The target is a Toprim domain-containing protein.

Target sequence: MHAENIEKVIIVEGTSDKRKVKNIIKEPVEIICTNGTISITRLDELIDELFDRDVYILVDADESGEKLRKQFKREFPEAAHLYIDKMYREVATAPEQHLATVLLGANIDVYAEFLDRG

Starting minibinder sequence: MIEVLKKRIERLKLEIRVYRIFYDAVVKGAEVGEQLRIKMSEEFREQKYAYYKRLQKKPLEEQLAILERKIARAERDLAGTRAQLAEAERRAAQ

This is the structural model for those sequences.
Amino acid sequence: MHAENIEKVIIVEGTSDKRKVKNIIKEPVEIICTNGTISITRLDELIDELFDRDVYILVDADESGEKLRKQFKREFPEAAHLYIDKMYREVATAPEQHLATVLLGANIDVYAEFLDRG
Amino acid sequence: MIEVLKKRIERLKLEIRVYRIFYDAVVKGAEVGEQLRIKMSEEFREQKYAYYKRLQKKPLEEQLAILERKIARAERDLAGTRAQLAEAERRAAQ
């Protein structure tokens, strides 16, 4: 059990977001998808599970993402928030270099090749 | 990349400082509001204060153990990031 306790957790909206972010990250990170809206019950379960871990919210720069972000700020205010530039709108379509820069700045290690891509 | 690594180092140093303030406050049974007047963004301050409030719901010994783990992890990440920065600066000088 101790060897499987991953300290860093990223919450994203969907599986395409998860796949993209996972390819960039160099260290152990658990990635959880909300898969759309999240019920109060599911959110409470996440908070209980994630209480003492380093949690990061990484959602689209659009209205649905903002709604989720507000929900997390209300119910799980200790979670950190990562922001993609609004010009890219969606995590899944944002440039890999942009995502790598955001992740590294938030204390999540990434493969160096993504930082140097144009 | 060097700029991002420098920013990561500053954030890690700030996190360590904050967790040590929390540790001291837990040991003394003191409030943390005044101690968090150090330079940081309002969003970062709100996140760390909320973290502290949730932490306080745990037994005292568990609070200290959790903070010790957070500090140790942040110090390990800081050391690793400093090594990354040194390598990046070395490559830029070639």

Every structure and binding outcome here is a computed prediction, and none has been measured.

## Step 1: Gln47Trp

Should Gln47Trp, in the binder's third helix, be considered a downgrade from the starting design, our first parent sequence?

Result: Yes, a large downgrade is predicted. Gln47 rests against target Ala79 and Ala80. Tryptophan leaves both to lie against target Glu78 and hydrogen-bond to its backbone, while binder Glu43 loses its hydrogen bond to target Tyr83. The rigid ring probably fits here less well than a slender, flexible chain. Glutamine stays.

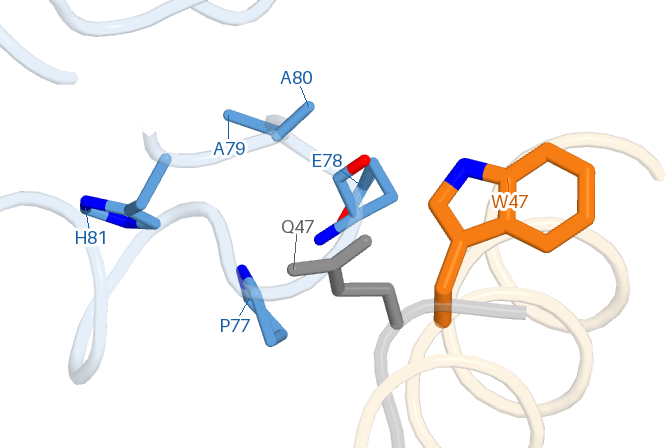
Gln47Trp, with the old side chain in gray, the new one in orange, and target Pro77, Glu78, Ala79, Ala80 and His81 in blue. Here and below, any dashes link polar atoms that lie close in one sampled model; some don't hold up in repeat predictions, and the text doesn't count them.

## Step 2: Gln84Asp

Is the Gln84Asp variant predicted to bind less well than the parent sequence?

Result: No, about as well. Gln84, in the binder's fourth helix, hydrogen-bonds to target Asp109. Aspartate, shorter and negative like that partner, makes no lasting contact. Binder Leu5 also parts from target Leu104, and binder Gln47 from target Ala80, apparently at little cost. The change is not kept.

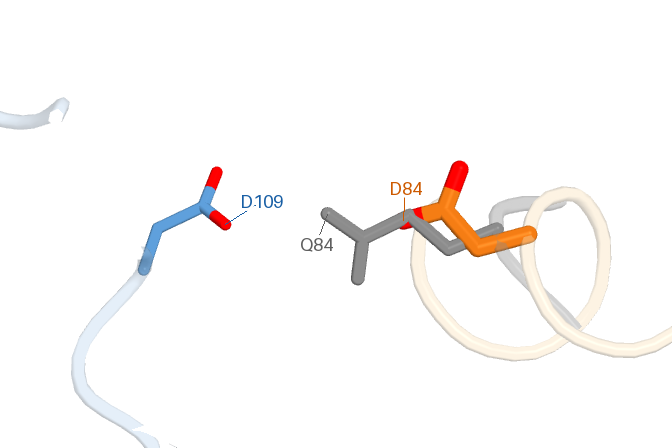
Gln84Asp beside target Asp109.

## Step 3: Gln47Arg

Would you expect the Gln47Arg variant to bind more tightly or more loosely than the parent sequence?

Result: More tightly, by prediction. Arginine keeps the contact with target Ala80 and trades Ala79 for Glu78. A flexible, positive side chain plausibly suits this acidic neighbour, though no salt bridge appears. The bond from binder Glu43 to target Tyr83 disappears again, so its loss alone is unlikely to explain the tryptophan result. Arg47 joins the parent sequence.

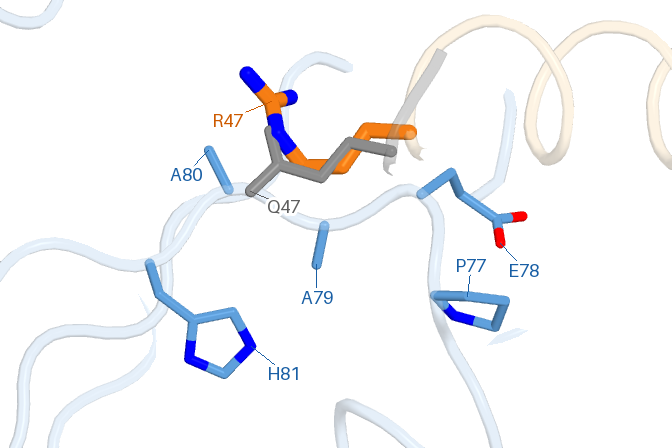
Gln47Arg alongside target Glu78, Ala79 and Ala80.

## Step 4: Val4Ile

Would you expect Val4Ile, in the binder's first helix, to destabilise the complex?

Result: No, the complex is predicted to be stabilised. Both side chains lie against target Leu104, and isoleucine's extra carbon may fill this hydrophobic contact better. Elsewhere, binder Arg76 gains a salt bridge to target Glu7 and binder Arg8 stops leaning on Leu104, so the benefit may not be wholly local. Ile4 is carried forward.

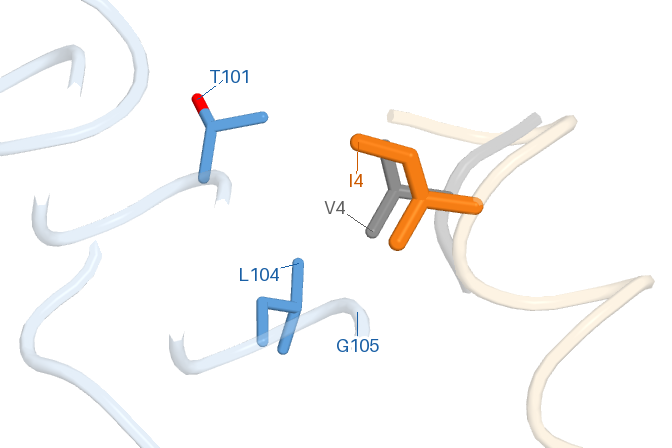
Val4Ile near target Thr101, Leu104 and Gly105.

## Step 5: Leu5Phe

Is Leu5Phe expected to increase the binder's affinity for the target?

Result: No, a decrease is expected. Phenylalanine touches target Leu104 as leucine does, but the fourth helix's polar contacts rearrange. Target Glu7 pairs with binder Arg69 and Lys70 in place of Arg76, binder Arg73 loses its salt bridge to target Asp54, and binder Asp77 loses its hydrogen bond to target Asn107. The larger ring may shift how the helices sit. Leu5 stays.

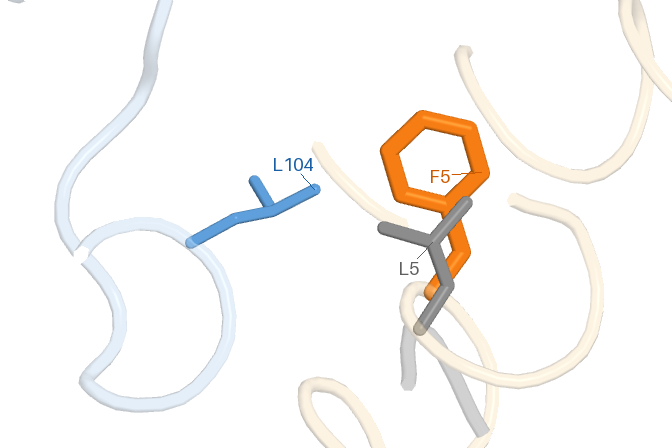
Leu5Phe beside target Leu104.

## Step 6: Ile38Leu

Should we count Ile38Leu as a downgrade from the parent sequence?

Result: No, the prediction is essentially a lateral move. Position 38 lies in a binder loop, where neither residue holds on to the target. Exchanging similar hydrophobic side chains there would be expected to matter little. Ile38 remains.

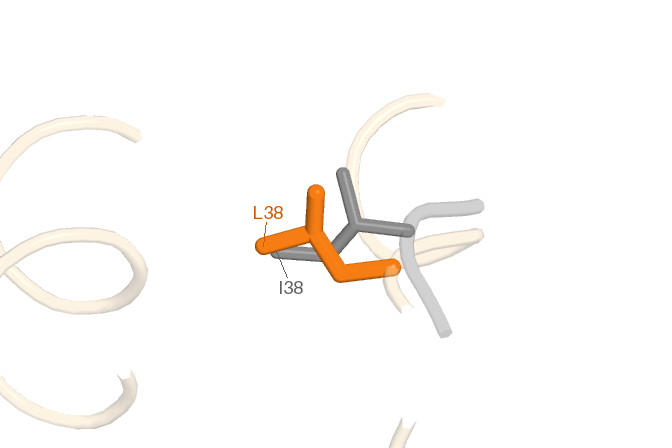
Ile38Leu, with no target residue close enough to be drawn.

## Step 7: Asp77Val

Does the Asp77Val variant, as modelled, bind less well than the parent sequence?

Result: Yes, it is predicted to bind far less well. From the fourth helix, Asp77 forms a salt bridge with target Lys8 and a hydrogen bond with target Asn107. Valine can make neither, and removing the negative charge near target Glu27 does not appear to compensate. The binder's first helix suffers too: Met1, Leu5 and Leu12 lose target Leu115, Leu104 and Asn107, respectively. Aspartate may therefore help position both helices, and it stays.

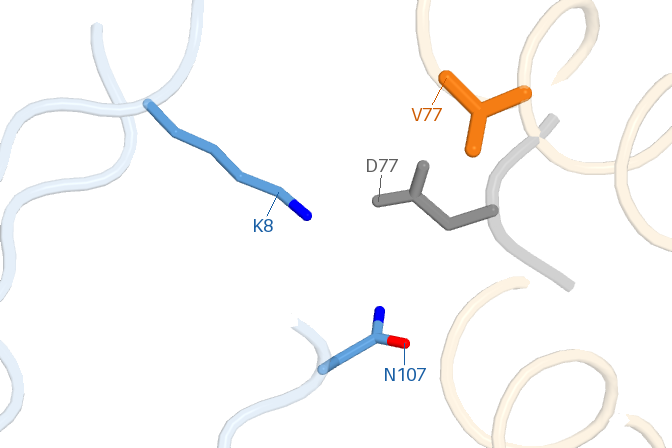
Asp77Val with target Lys8 and Asn107.

## Step 8: Arg8Asp

Can you tell whether Arg8Asp makes the predicted binding tighter or looser?

Result: Looser binding is predicted. Binder Arg8, in the first helix, rests on target Asn107 and hydrogen-bonds to it, despite the like charge of target Lys8 nearby. Aspartate still touches Asn107 but loses the bond. Binder Thr81 gains a bond to Asn107, while binder Leu12 leaves it and binder Arg73 loses target Asp54. Reach may matter more here than avoiding a like charge. Arg8 is retained.

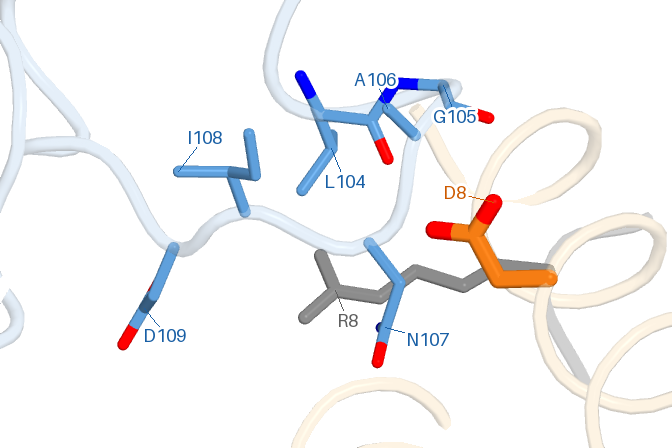
Arg8Asp along the target stretch from Leu104 to Asp109.

## Step 9: Arg11Lys

Would you expect Arg11Lys to make the complex less stable?

Result: No, predicted stability stays about the same. Arg11, in the first helix, hydrogen-bonds to the backbone of target Gly105, whereas lysine only grazes Gly105 and Ala106. Binder Arg8 settles against target Leu104, and binder Asp77 against target Asn107. Either the lost bond is worth little or this packing offsets it. We keep Arg11.

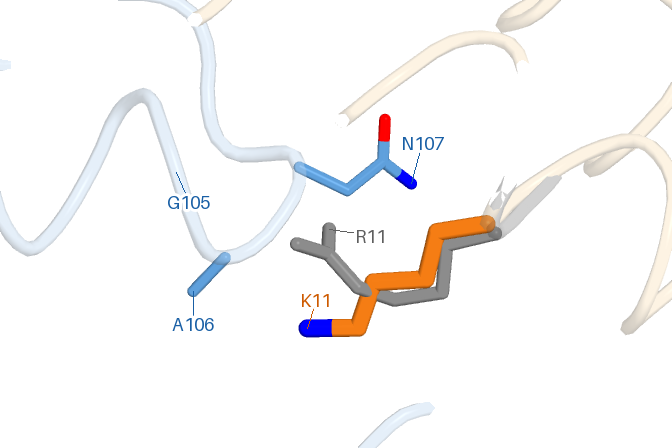
Arg11Lys near target Gly105, Ala106 and Asn107.

## Step 10: Ala50Tyr

Is Ala50Tyr, in the third helix, expected to raise affinity?

Result: No, little difference is expected. Alanine sits against target Pro77 and Glu78, while tyrosine retains only Pro77. Binder Asp77 again draws against target Asn107. There seems to be room for the ring but no reward for it, and Ala50 stays.

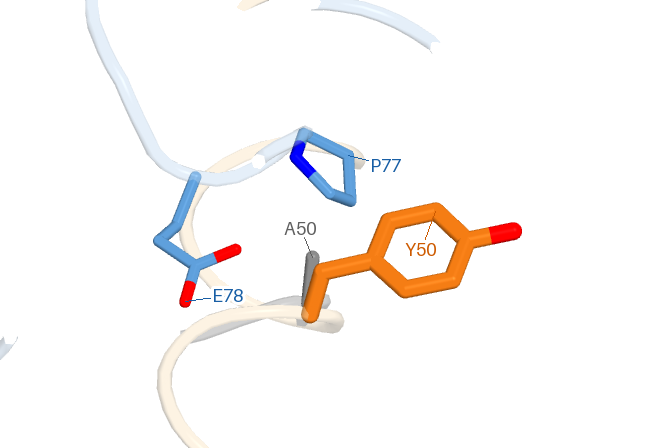
Ala50Tyr beside target Pro77 and Glu78.

## Step 11: Ile4Arg

Is Ile4Arg a downgrade from the parent sequence?

Result: Yes, a large one is predicted. Arginine still touches target Leu104 and also reaches Leu115, but binder Met1 and Leu5 lose their contacts with these leucines. Binder Lys70 gives up its hydrogen bond to the backbone of target Arg53 and pairs with target Glu7. A long, charged side chain probably disrupts this hydrophobic patch and shifts the binder. Ile4 is retained.

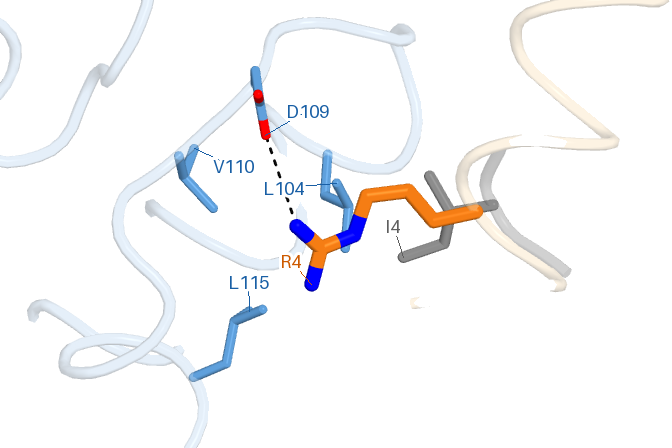
Ile4Arg, with the old binder laid onto the new pose, near target Leu104, Asp109, Val110 and Leu115.

## Step 12: Leu64Arg

Is the Leu64Arg variant expected to bind less well than the parent sequence?

Result: Yes, weaker binding is predicted. Neither residue at this fourth-helix position makes a lasting target contact, so direct contacts do not explain it. Farther along, binder Arg73 and Arg76 lose their salt bridges to target Asp54 and Glu7, while binder Lys70 picks up Glu7. Leucine may help support the helix within the binder. It stays.

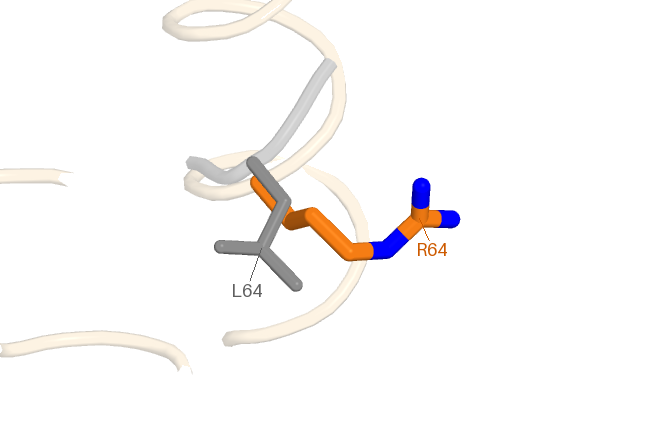
Leu64Arg, with no target residue near enough to show.

## Step 13: Arg47Tyr

Should the Arg47Tyr variant be expected to bind more tightly or more loosely?

Result: Far more loosely, by prediction. Arginine spans target Glu78 and Ala80, but tyrosine touches only Glu78, and binder Ala50 loses its own contact with that glutamate. Together with the tryptophan result, this suggests that bulky aromatic rings fit poorly at position 47. Arg47 remains.

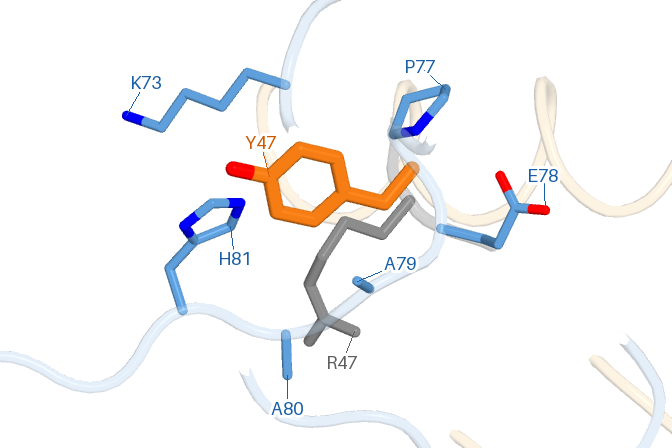
Arg47Tyr with target Lys73 and the stretch from Pro77 to His81.

## Step 14: Tyr51Phe

Would you expect Tyr51Phe, in the third helix, to destabilise the complex?

Result: No, a more stable complex is predicted. Either ring lies against Glu78 and Phe51 of the target, and the change removes only a hydroxyl. That group makes no hydrogen bond to the target, so a plain ring may be easier to shield from water. Binder Asp77 also gains packing against target Asn107, though that brings no clear benefit in steps 9 and 10. The change joins the parent sequence.

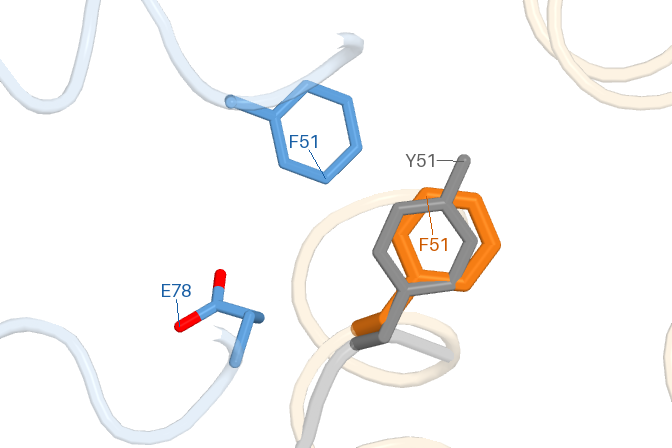
Binder Tyr51Phe beside target Phe51 and Glu78.

## Step 15: Arg47Gln

Is Arg47Gln expected to increase the affinity of this new parent sequence?

Result: No, about the same affinity is expected. Glutamine keeps target Glu78 but loses Ala80, and binder Phe51 parts from Glu78. Arginine's advantage in step 3 may thus depend on the surrounding sequence, which now carries Ile4 and Phe51. The contacts do not show why. Arg47 stays.

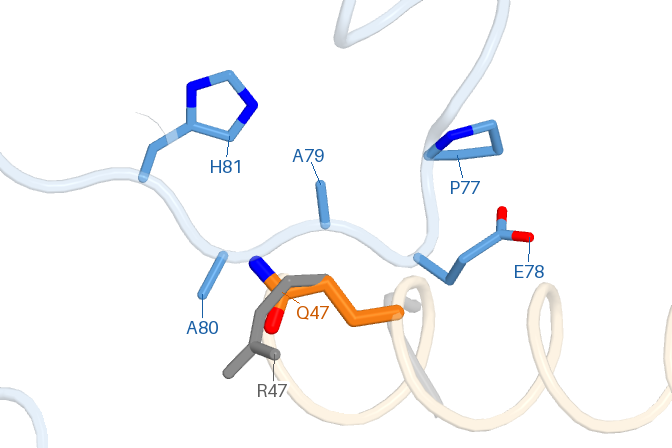
Arg47Gln alongside target Glu78, Ala79 and Ala80.

## Step 16: Arg8Lys

Should Arg8Lys be considered a downgrade from the parent sequence?

Result: No, a lateral move is predicted. Lysine still rests on target Asn107 but lacks arginine's hydrogen bonds to that residue and to the backbone of target Leu104. Since aspartate fares worse here, length or positive charge probably counts for more than these bonds. We keep Arg8.

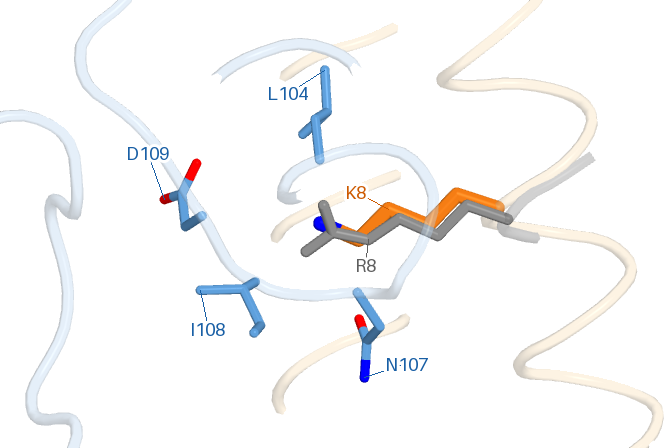
Arg8Lys near target Leu104, Asn107, Ile108 and Asp109.

## Step 17: Gln84Lys

Does the Gln84Lys variant, as modelled, bind less well than the parent sequence?

Result: No, it is predicted to bind about as well. Lysine touches target Asp109 without keeping glutamine's hydrogen bond or forming a salt bridge, and binder Met1 gains a contact with target Leu104. With neither charge making much difference, position 84 seems to contribute little. Gln84 remains.

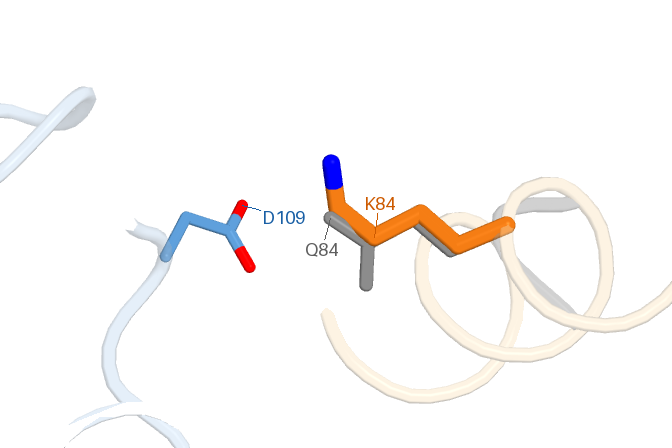
Gln84Lys beside target Asp109.

## What does this target want from a binder?

The best design carries Val4Ile/Gln47Arg/Tyr51Phe. It is predicted to bind far better than the start, and its interface is modelled with confidence.

Final sequence: MIEILKKRIERLKLEIRVYRIFYDAVVKGAEVGEQLRIKMSEEFRERKYAFYKRLQKKPLEEQLAILERKIARAERDLAGTRAQLAEAERRAAQ

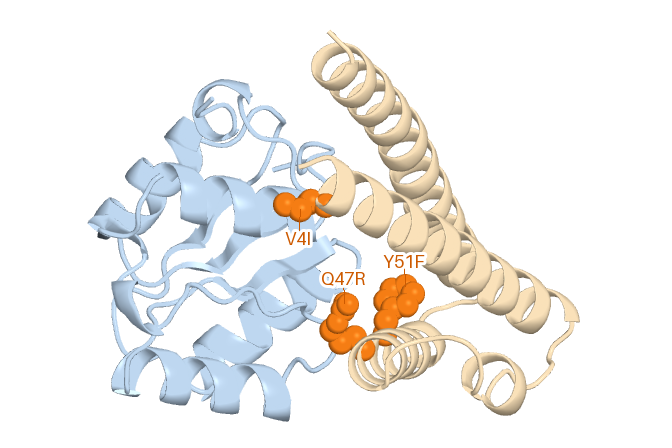
The whole final complex, with the target in pale blue, the binder in pale orange, and the side chains of Val4Ile/Gln47Arg/Tyr51Phe as orange spheres.

The predictions favor hydrophobic side chains at two patches. Target Leu104 suits binder Ile4 and Leu5, with Met1 against target Leu115 nearby. Target Phe51 prefers phenylalanine to tyrosine at binder position 51, alongside binder Arg54, Leu55 and Ile66. Long, flexible side chains are favored at binder position 47 (arginine, or glutamine in the final setting) beside target Glu78, and at position 8 (arginine or lysine) against target Asn107.

The favored designs also match the target's charges. Binder Asp77 meets target Lys8 and Asn107, and replacing it with valine is costly. Binder Arg54, Arg69, Lys70, Arg73 and Arg76 pair with the acidic surface formed by target Glu78, Asp52, Asp54 and Glu7, though none is varied here.

Binder positions 11, 38, 50 and 84 tolerate the changes tried. The predictions argue against arginine at 4, phenylalanine at 5, aspartate at 8, large aromatic rings at 47, and arginine in place of Leu64, even though that leucine has no direct hold on the target.